# Design review: a minibinder against a Yersiniaceae plasmid stabilization system protein

The binder covers a mixed surface on its target, a plasmid stabilization system protein from Yersiniaceae. Leucines and a methionine on helical segments join a phenylalanine on a strand to form a hydrophobic patch, bordered by acidic side chains, histidines and a loop arginine.

Target sequence: MSRYKIAREAQDDLFDIQRYSQAHWGKAQSDKYLSELSDLFSLLATHPDMGRPVSFHKDLFRFPHQHHVAYFLTTPAGLIFIAIMHKSRSPADTLSMRLHEPEASYQVMLQD

Starting binder, 71 residues: NNLESEANKKYVKKLRRVLNRIIKEESLRDAELYSKHIKEAATPELFNQPPDEFEDIFKDIKKVLKELEKQ

The structures described here, and every verdict on whether a mutation strengthens, weakens or maintains binding, come from computation rather than measurement.

Binder helix 1 lays Tyr11, Lys14, Leu15, Val18 and Arg21 along the target's His47 to Arg52 stretch. Helix 2 covers target Leu40, Leu43 and Phe63 to His65, while helix 3 reaches target Arg52, Arg62, Pro64 and Lys87. Residues belong to the binder unless marked as the target's. Each trial modifies the current lead, initially the starting binder, and is compared with it.

## Helix 3 and the edge along the target's strand

Trial 1, Glu45Lys + Phe47Val, is predicted to be harmful. Glu45 makes a backbone hydrogen bond to target Arg62 and rests against target Lys87, whereas Lys45 only grazes that lysine. Val47 loses the phenylalanine's faint contact with target Arg52. Repulsion between the lysines is plausible, though either mutation could be responsible.

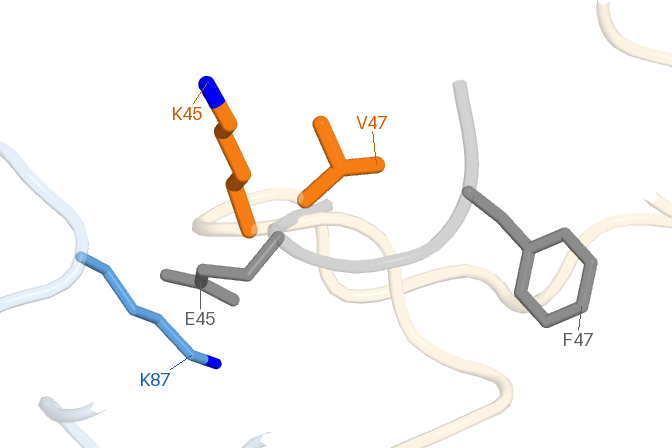
Glu45Lys + Phe47Val with target Lys87, the old binder overlaid on the new pose, showing old side chains in gray, new ones in orange and target residues in blue. The close-ups each come from a single predicted structure, whose polar contacts are dashed; some don't hold up in repeat predictions, and the text doesn't count them.

In trial 2, Arg21Pro + Glu40Lys is predicted to be very harmful. Arg21 had hydrogen-bonded to target His47 and paired with target Asp49, and Glu40 had lain against target Pro64 and His65. The variant cannot be placed reliably on the target. Proline may disrupt helix 1, but its effect cannot be separated from the charge reversal.

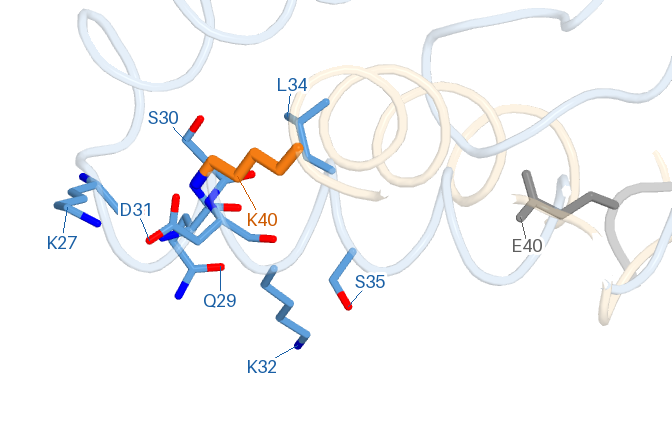
Glu40Lys, overlaid on the earlier design's pose, with target residues including Lys27, Asp31 and Lys32.

Trial 3 makes Glu40Asp + Asp52Lys, a pair predicted to be helpful. Asp40 stays against target Pro64 and His65 and adds a hydrogen bond to the backbone of target Gln66. Nearby, His37 trades contact with target Phe63 for a hydrogen bond to target His65. The shorter acid may fit this edge better, although Lys52, which makes no lasting target contact, could contribute indirectly. Both mutations enter the current lead.

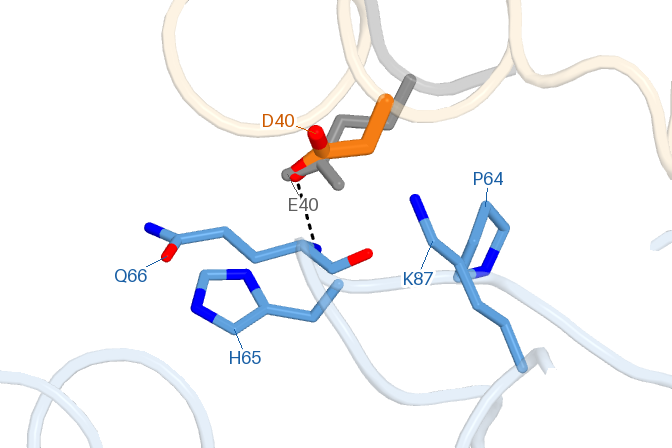
Glu40Asp with target Pro64, His65, Gln66 and Lys87.

## The hydrophobic patch and its borders

For trial 4, His37Phe + Phe47Tyr, the predicted effect is harmful. Phe37 gives up the histidine's hydrogen bond but spreads across target Glu36, Asp39, Leu40, Phe63 and His65. Tyr47 loses the light touch on target Arg52. Meanwhile, Tyr34 leaves target Leu43, and Asp40 exchanges its contacts with target Pro64 and Gln66 for a hydrogen bond to target His65. These losses may outweigh the ring's wider reach.

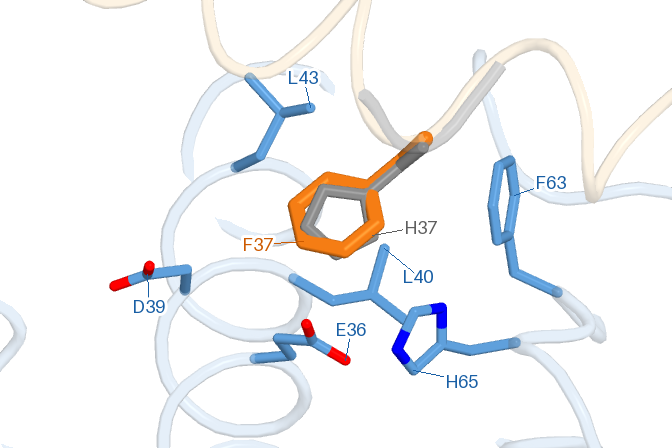
His37Phe among target Glu36, Asp39, Leu40, Leu43, Phe63 and His65.

Tyr11Lys + Asp40Asn, trial 5, is predicted to be severely harmful. In the current lead, Tyr11 lies over target Met50, Gly51 and Arg52 and hydrogen-bonds to the methionine's backbone. Lysine removes that ring and brings positive charge toward the target arginine, while asparagine neutralizes Asp40. Either could explain why no dependable bound arrangement emerges.

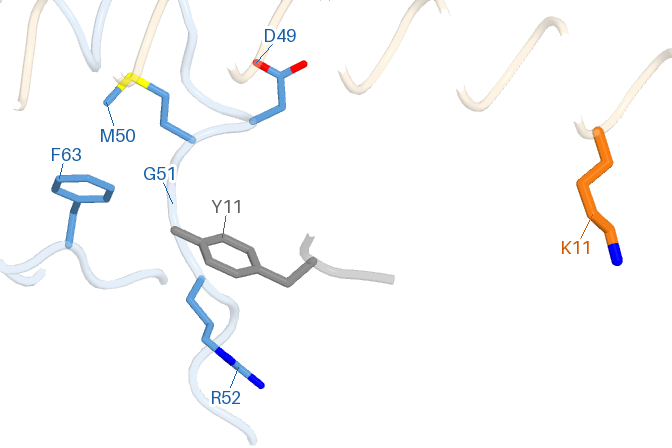
Tyr11Lys, overlaid on the earlier design's pose, with target Asp49 to Arg52 and Phe63.

Trial 6, Ala7Leu + Glu45Phe, is predicted to be harmless, with no real gain, and is not carried forward. Leu7 brushes target Arg52 just as alanine does. Phe45 keeps contact with target Lys87 but loses the hydrogen bond to target Arg62. Possibly in compensation, Lys14 bonds to the backbone of target Gly51 and His37 regains target Phe63.

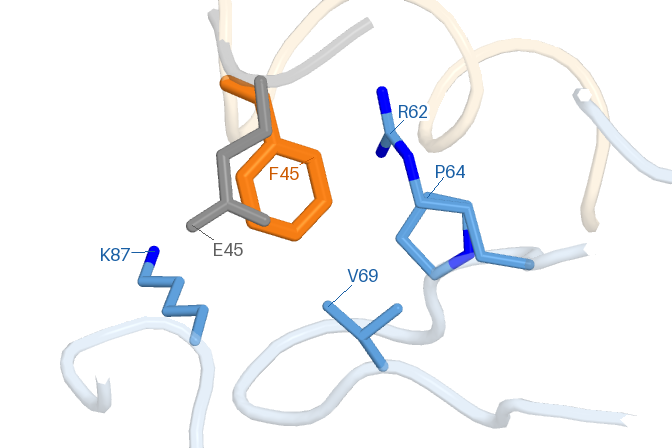
Glu45Phe with target Arg62, Pro64, Val69 and Lys87.

## Helix 1 around target Met50

Trial 7 combines Tyr11Val + Asp40Leu and is predicted to be very harmful. The model finds no trustworthy placement. Valine lacks the reach and hydroxyl that Tyr11 offers target Met50, and leucine's side chain cannot replace the Asp40 hydrogen bond to target Gln66. As in trial 5, both positions change together, so their shares are unknown.

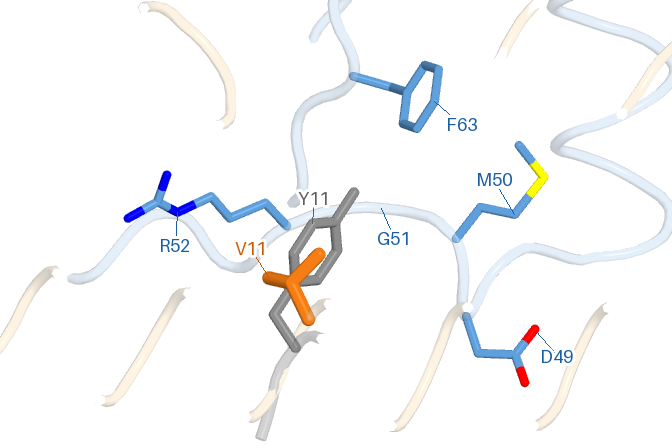
Tyr11Val with target Asp49, Met50, Gly51, Arg52 and Phe63.

In trial 8, Tyr11His + Asp30Tyr + Tyr34Phe is predicted to be highly harmful. The bound geometry becomes uncertain, leaving only the old contacts to interpret. Besides shrinking the ring at position 11, the mutations put a bulky group where Asp30 hydrogen-bonds to target His47, and remove the hydroxyl from Tyr34, which sits against target Leu43 and Met50.

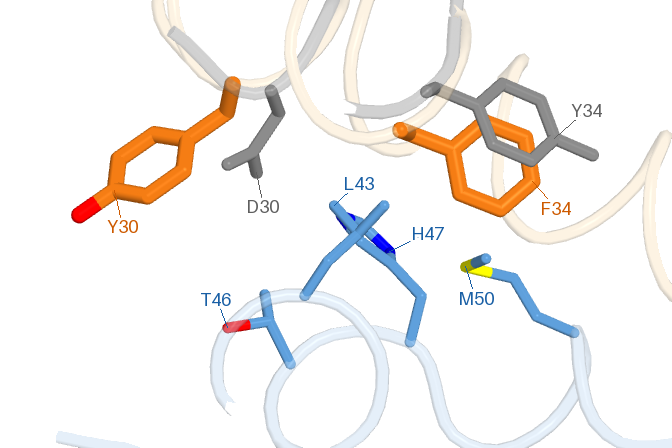
Asp30Tyr + Tyr34Phe, overlaid on the earlier design's pose, with target Leu43, Thr46, His47 and Met50.

The prediction for trial 9, Leu15Phe + Lys36Glu, is a very harmful effect. Leu15 had nestled against target Met50, and Lys36 had formed a salt bridge with target Glu36. No convincing complex results, perhaps because the ring crowds the methionine, because an attractive pair becomes two repelling acids, or both.

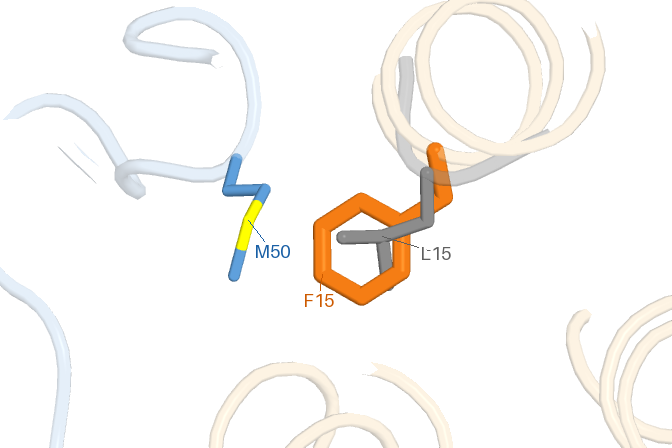
Leu15Phe beside target Met50.

Trial 10, Tyr11Lys + Leu15Phe + Val18Leu, is predicted to be severely harmful. All the original side chains touch target Met50, and Val18 also meets target His47 and Asp49. The variant has no well-defined position on the target. Since helix 2 is unmutated, disturbing this face of helix 1 appears sufficient to undo the modelled interface.

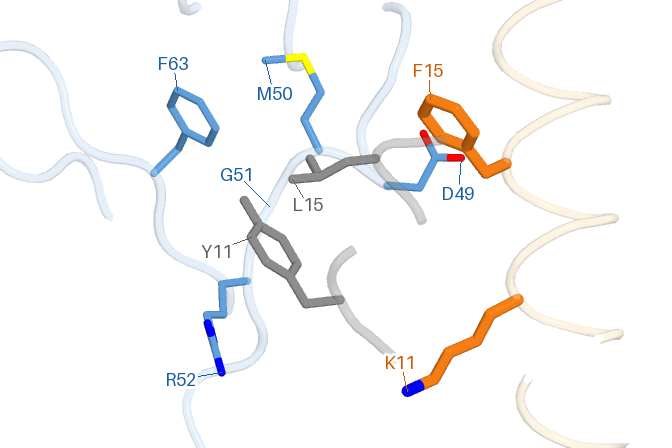
Tyr11Lys + Leu15Phe, overlaid on the earlier design's pose, with target Asp49 to Arg52 and Phe63.

## Helix 2 over target Leu40 and Phe63

Leu15Met + His37Val, in trial 11, is predicted to be harmful. Met15 fails to hold the leucine's contact with target Met50. Val37 touches target Leu40 and Phe63 but cannot hydrogen-bond to target His65, and Asp40 also slips off that histidine. Hydrophobic character alone seems insufficient, and shape probably matters too.

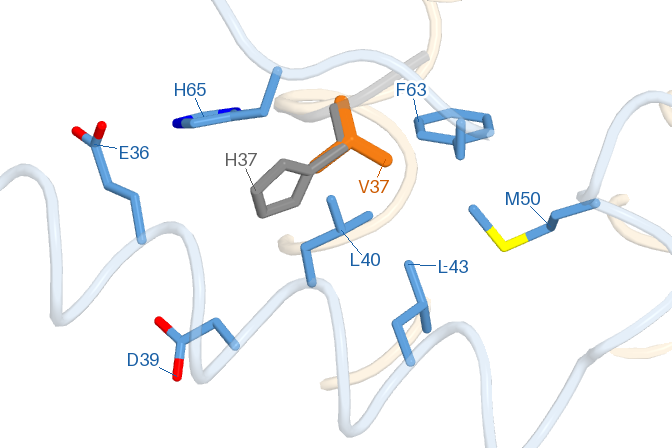
His37Val with target residues including Leu40, Leu43, Phe63 and His65.

Trial 12, Lys24Glu + His37Phe, is predicted to be helpful. Where histidine met target Leu40 and His65, Phe37 also reaches target Asp39, Leu43 and Phe63. Position 24 stays off the interface. Arg17 gains a salt bridge to target Asp49, Ile22 meets target His47 and Ile38 meets target Phe63, while Leu15 loosens from target Met50 and Arg21 leaves target His47.

A flat, nonpolar ring plausibly suits this patch. However, the same mutation appears in the harmful pair of trial 4, so its partner matters and Phe37 cannot take sole credit. Both mutations join the current lead.

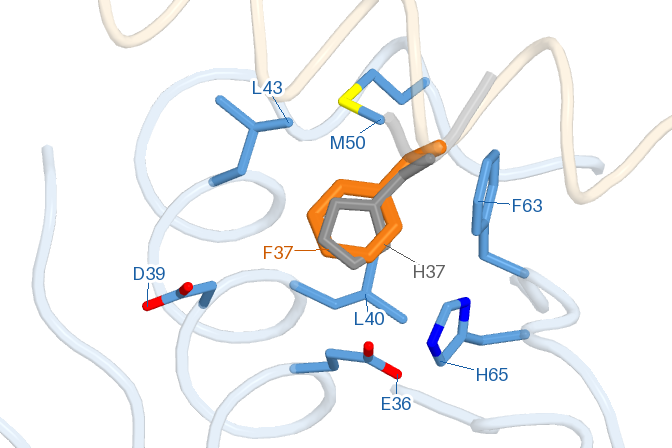
His37Phe with target residues including Asp39, Leu40, Leu43, Phe63 and His65.

## The binder's outer positions and contact face

In trial 13, Phe47Tyr + Asp60Thr is predicted to be very harmful. Neither position holds a stable target contact before or after. Phe37 loses target Leu43, Ile38 loses target Phe63 and Arg17 loses its salt bridge, yet Lys14, Leu15 and Arg21 gain interactions. The contacts do not explain so large a decline.

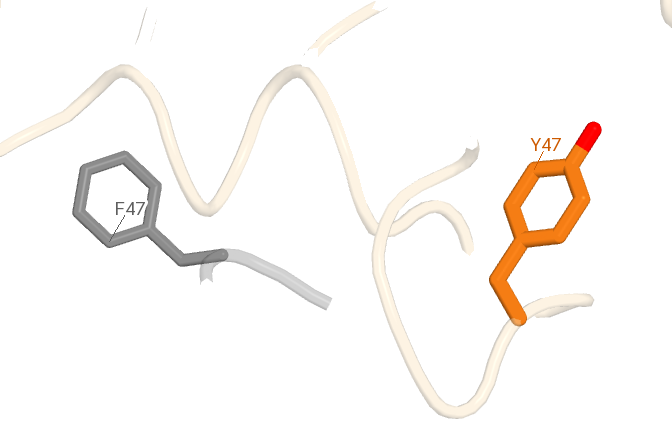
Phe47Tyr, the old binder overlaid on the new pose, with no target residue close enough to draw.

Trial 14 makes Lys14Ala + Leu33Ile + Ala41Val, predicted to be highly harmful. Ala14 scarcely reaches target Asp49, against which the lysine rested. Ile33 keeps target Leu43 and adds target Asp39, while Val41 keeps target Phe63 but loses target Pro64. Although Leu15 and Arg21 recover contacts, Phe37 parts from target Leu43 and Ile38 from target Phe63. The new beta-branched side chains may sit poorly in helix 2, or the lost positive charge may matter.

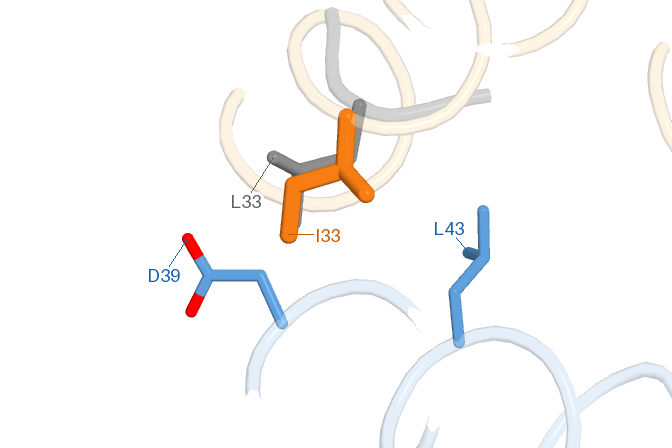
Leu33Ile with target Asp39 and Leu43.

Leu3Glu + Phe47Tyr, trial 15, is predicted to be harmless but no improvement, so the current lead stands. Neither site engages the target in either design. Elsewhere, gains at Lys14, Arg21 and Lys36 accompany losses at Ile22, Phe37 and Ala41. Tyr47 is thus tolerated here, which cautions against blaming it alone for trials 4 and 13.

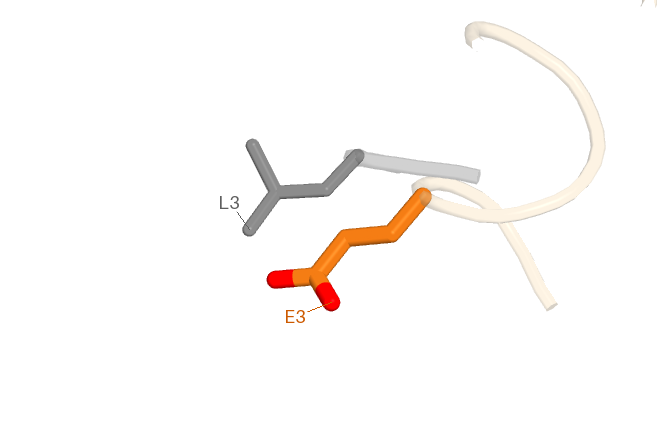
Leu3Glu, with no target residue within drawing distance.

For trial 16, Lys14Leu + Leu15Arg + Phe37Trp, the predicted effect is severely harmful. The binder can no longer be positioned with confidence. It loses the lysine beside target Asp49, gains a charge where Leu15 skimmed target Met50, and must fit a larger ring between target Leu40, Leu43 and Phe63. Any of these could be costly.

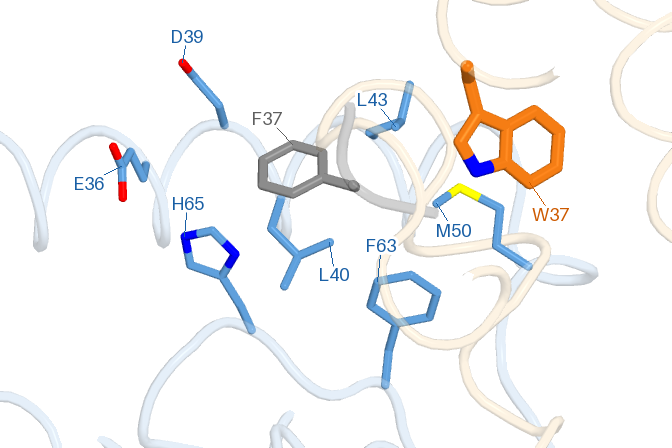
Phe37Trp, overlaid on the earlier design's pose, with target residues including Leu40, Leu43 and Phe63.

Trial 17, Leu15Val + Arg17Gln + Phe37Asp, is predicted to be very harmful. No reliable complex is obtained. Valine shortens position 15, glutamine cannot keep the salt bridge to target Asp49, and aspartate replaces the ring on the hydrophobic patch. Burying an acid near target Glu36 and Asp39 is likely to be unfavorable.

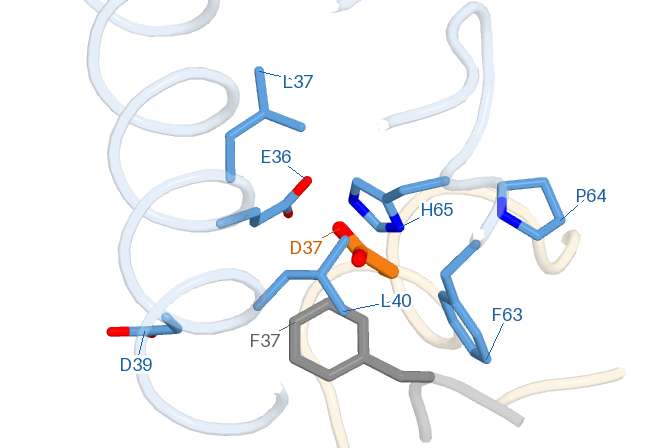
Phe37Asp with target residues including Glu36, Asp39, Leu40 and Phe63.

In trial 18, Ser5Lys + Asn48Asp + Pro50Phe is predicted to be helpful. None of these positions makes a persistent target contact before or after, so any effect is presumably indirect. Leu15 returns to target Met50, and salt bridges form from Arg21 to target Asp49 and from Lys36 to target Asp39. Asp30, Ile38 and Ala41 lose contact with target Leu43, Phe63 and Pro64, respectively. Altered surface charge or loop shape may reseat the helices. All three mutations are kept.

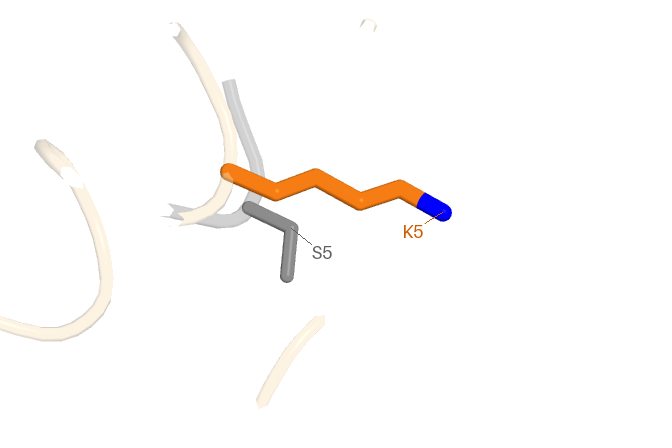
Ser5Lys, with no target residue near enough to show.

## The whole interface

The trial 18 design is the best overall, with a confidently modelled interface and predicted binding far better than the starting binder's. It carries Ser5Lys + Lys24Glu + His37Phe + Glu40Asp + Asn48Asp + Pro50Phe + Asp52Lys.

Final sequence: NNLEKEANKKYVKKLRRVLNRIIEEESLRDAELYSKFIKDAATPELFDQFPKEFEDIFKDIKKVLKELEKQ

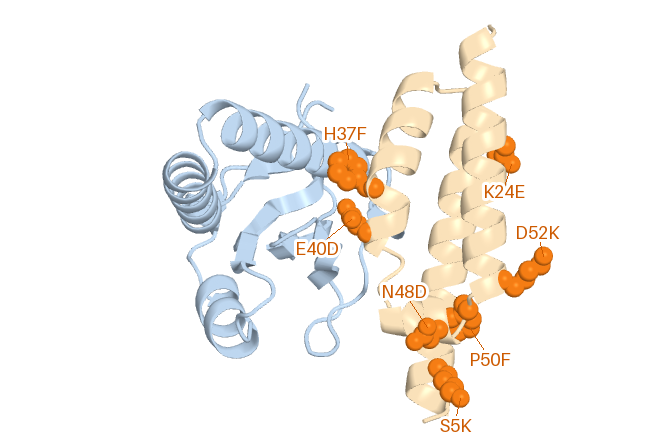
The final complex, with the target pale blue, the binder pale orange and side chains that differ from the start as orange spheres.

The predictions favor closely fitted hydrophobic groups at the center. Tyr11, Leu15, Val18 and Tyr34 surround target Met50, with Tyr11 also hydrogen-bonding to its backbone. Leu33, Phe37 and the small Ala41 cover target Leu40, Leu43 and Phe63.

At the rim, they favor complementary charges and hydrogen bonds: Lys14 and Arg21 by target Asp49, Arg29 and Lys36 by target Asp39, and Asn8 and Glu45 by target Arg52. The short acids Asp30 and Asp40 bond to target His47 and His65, respectively.

Because every trial combines mutations, advice on single positions remains inference, and even positions away from the interface may shift the result. The predictions argue against replacing Tyr11 or Leu15, putting proline in helix 1, reversing the charge of Lys36 or removing the acid at position 40. At position 37, they favor phenylalanine over valine, tryptophan or aspartate.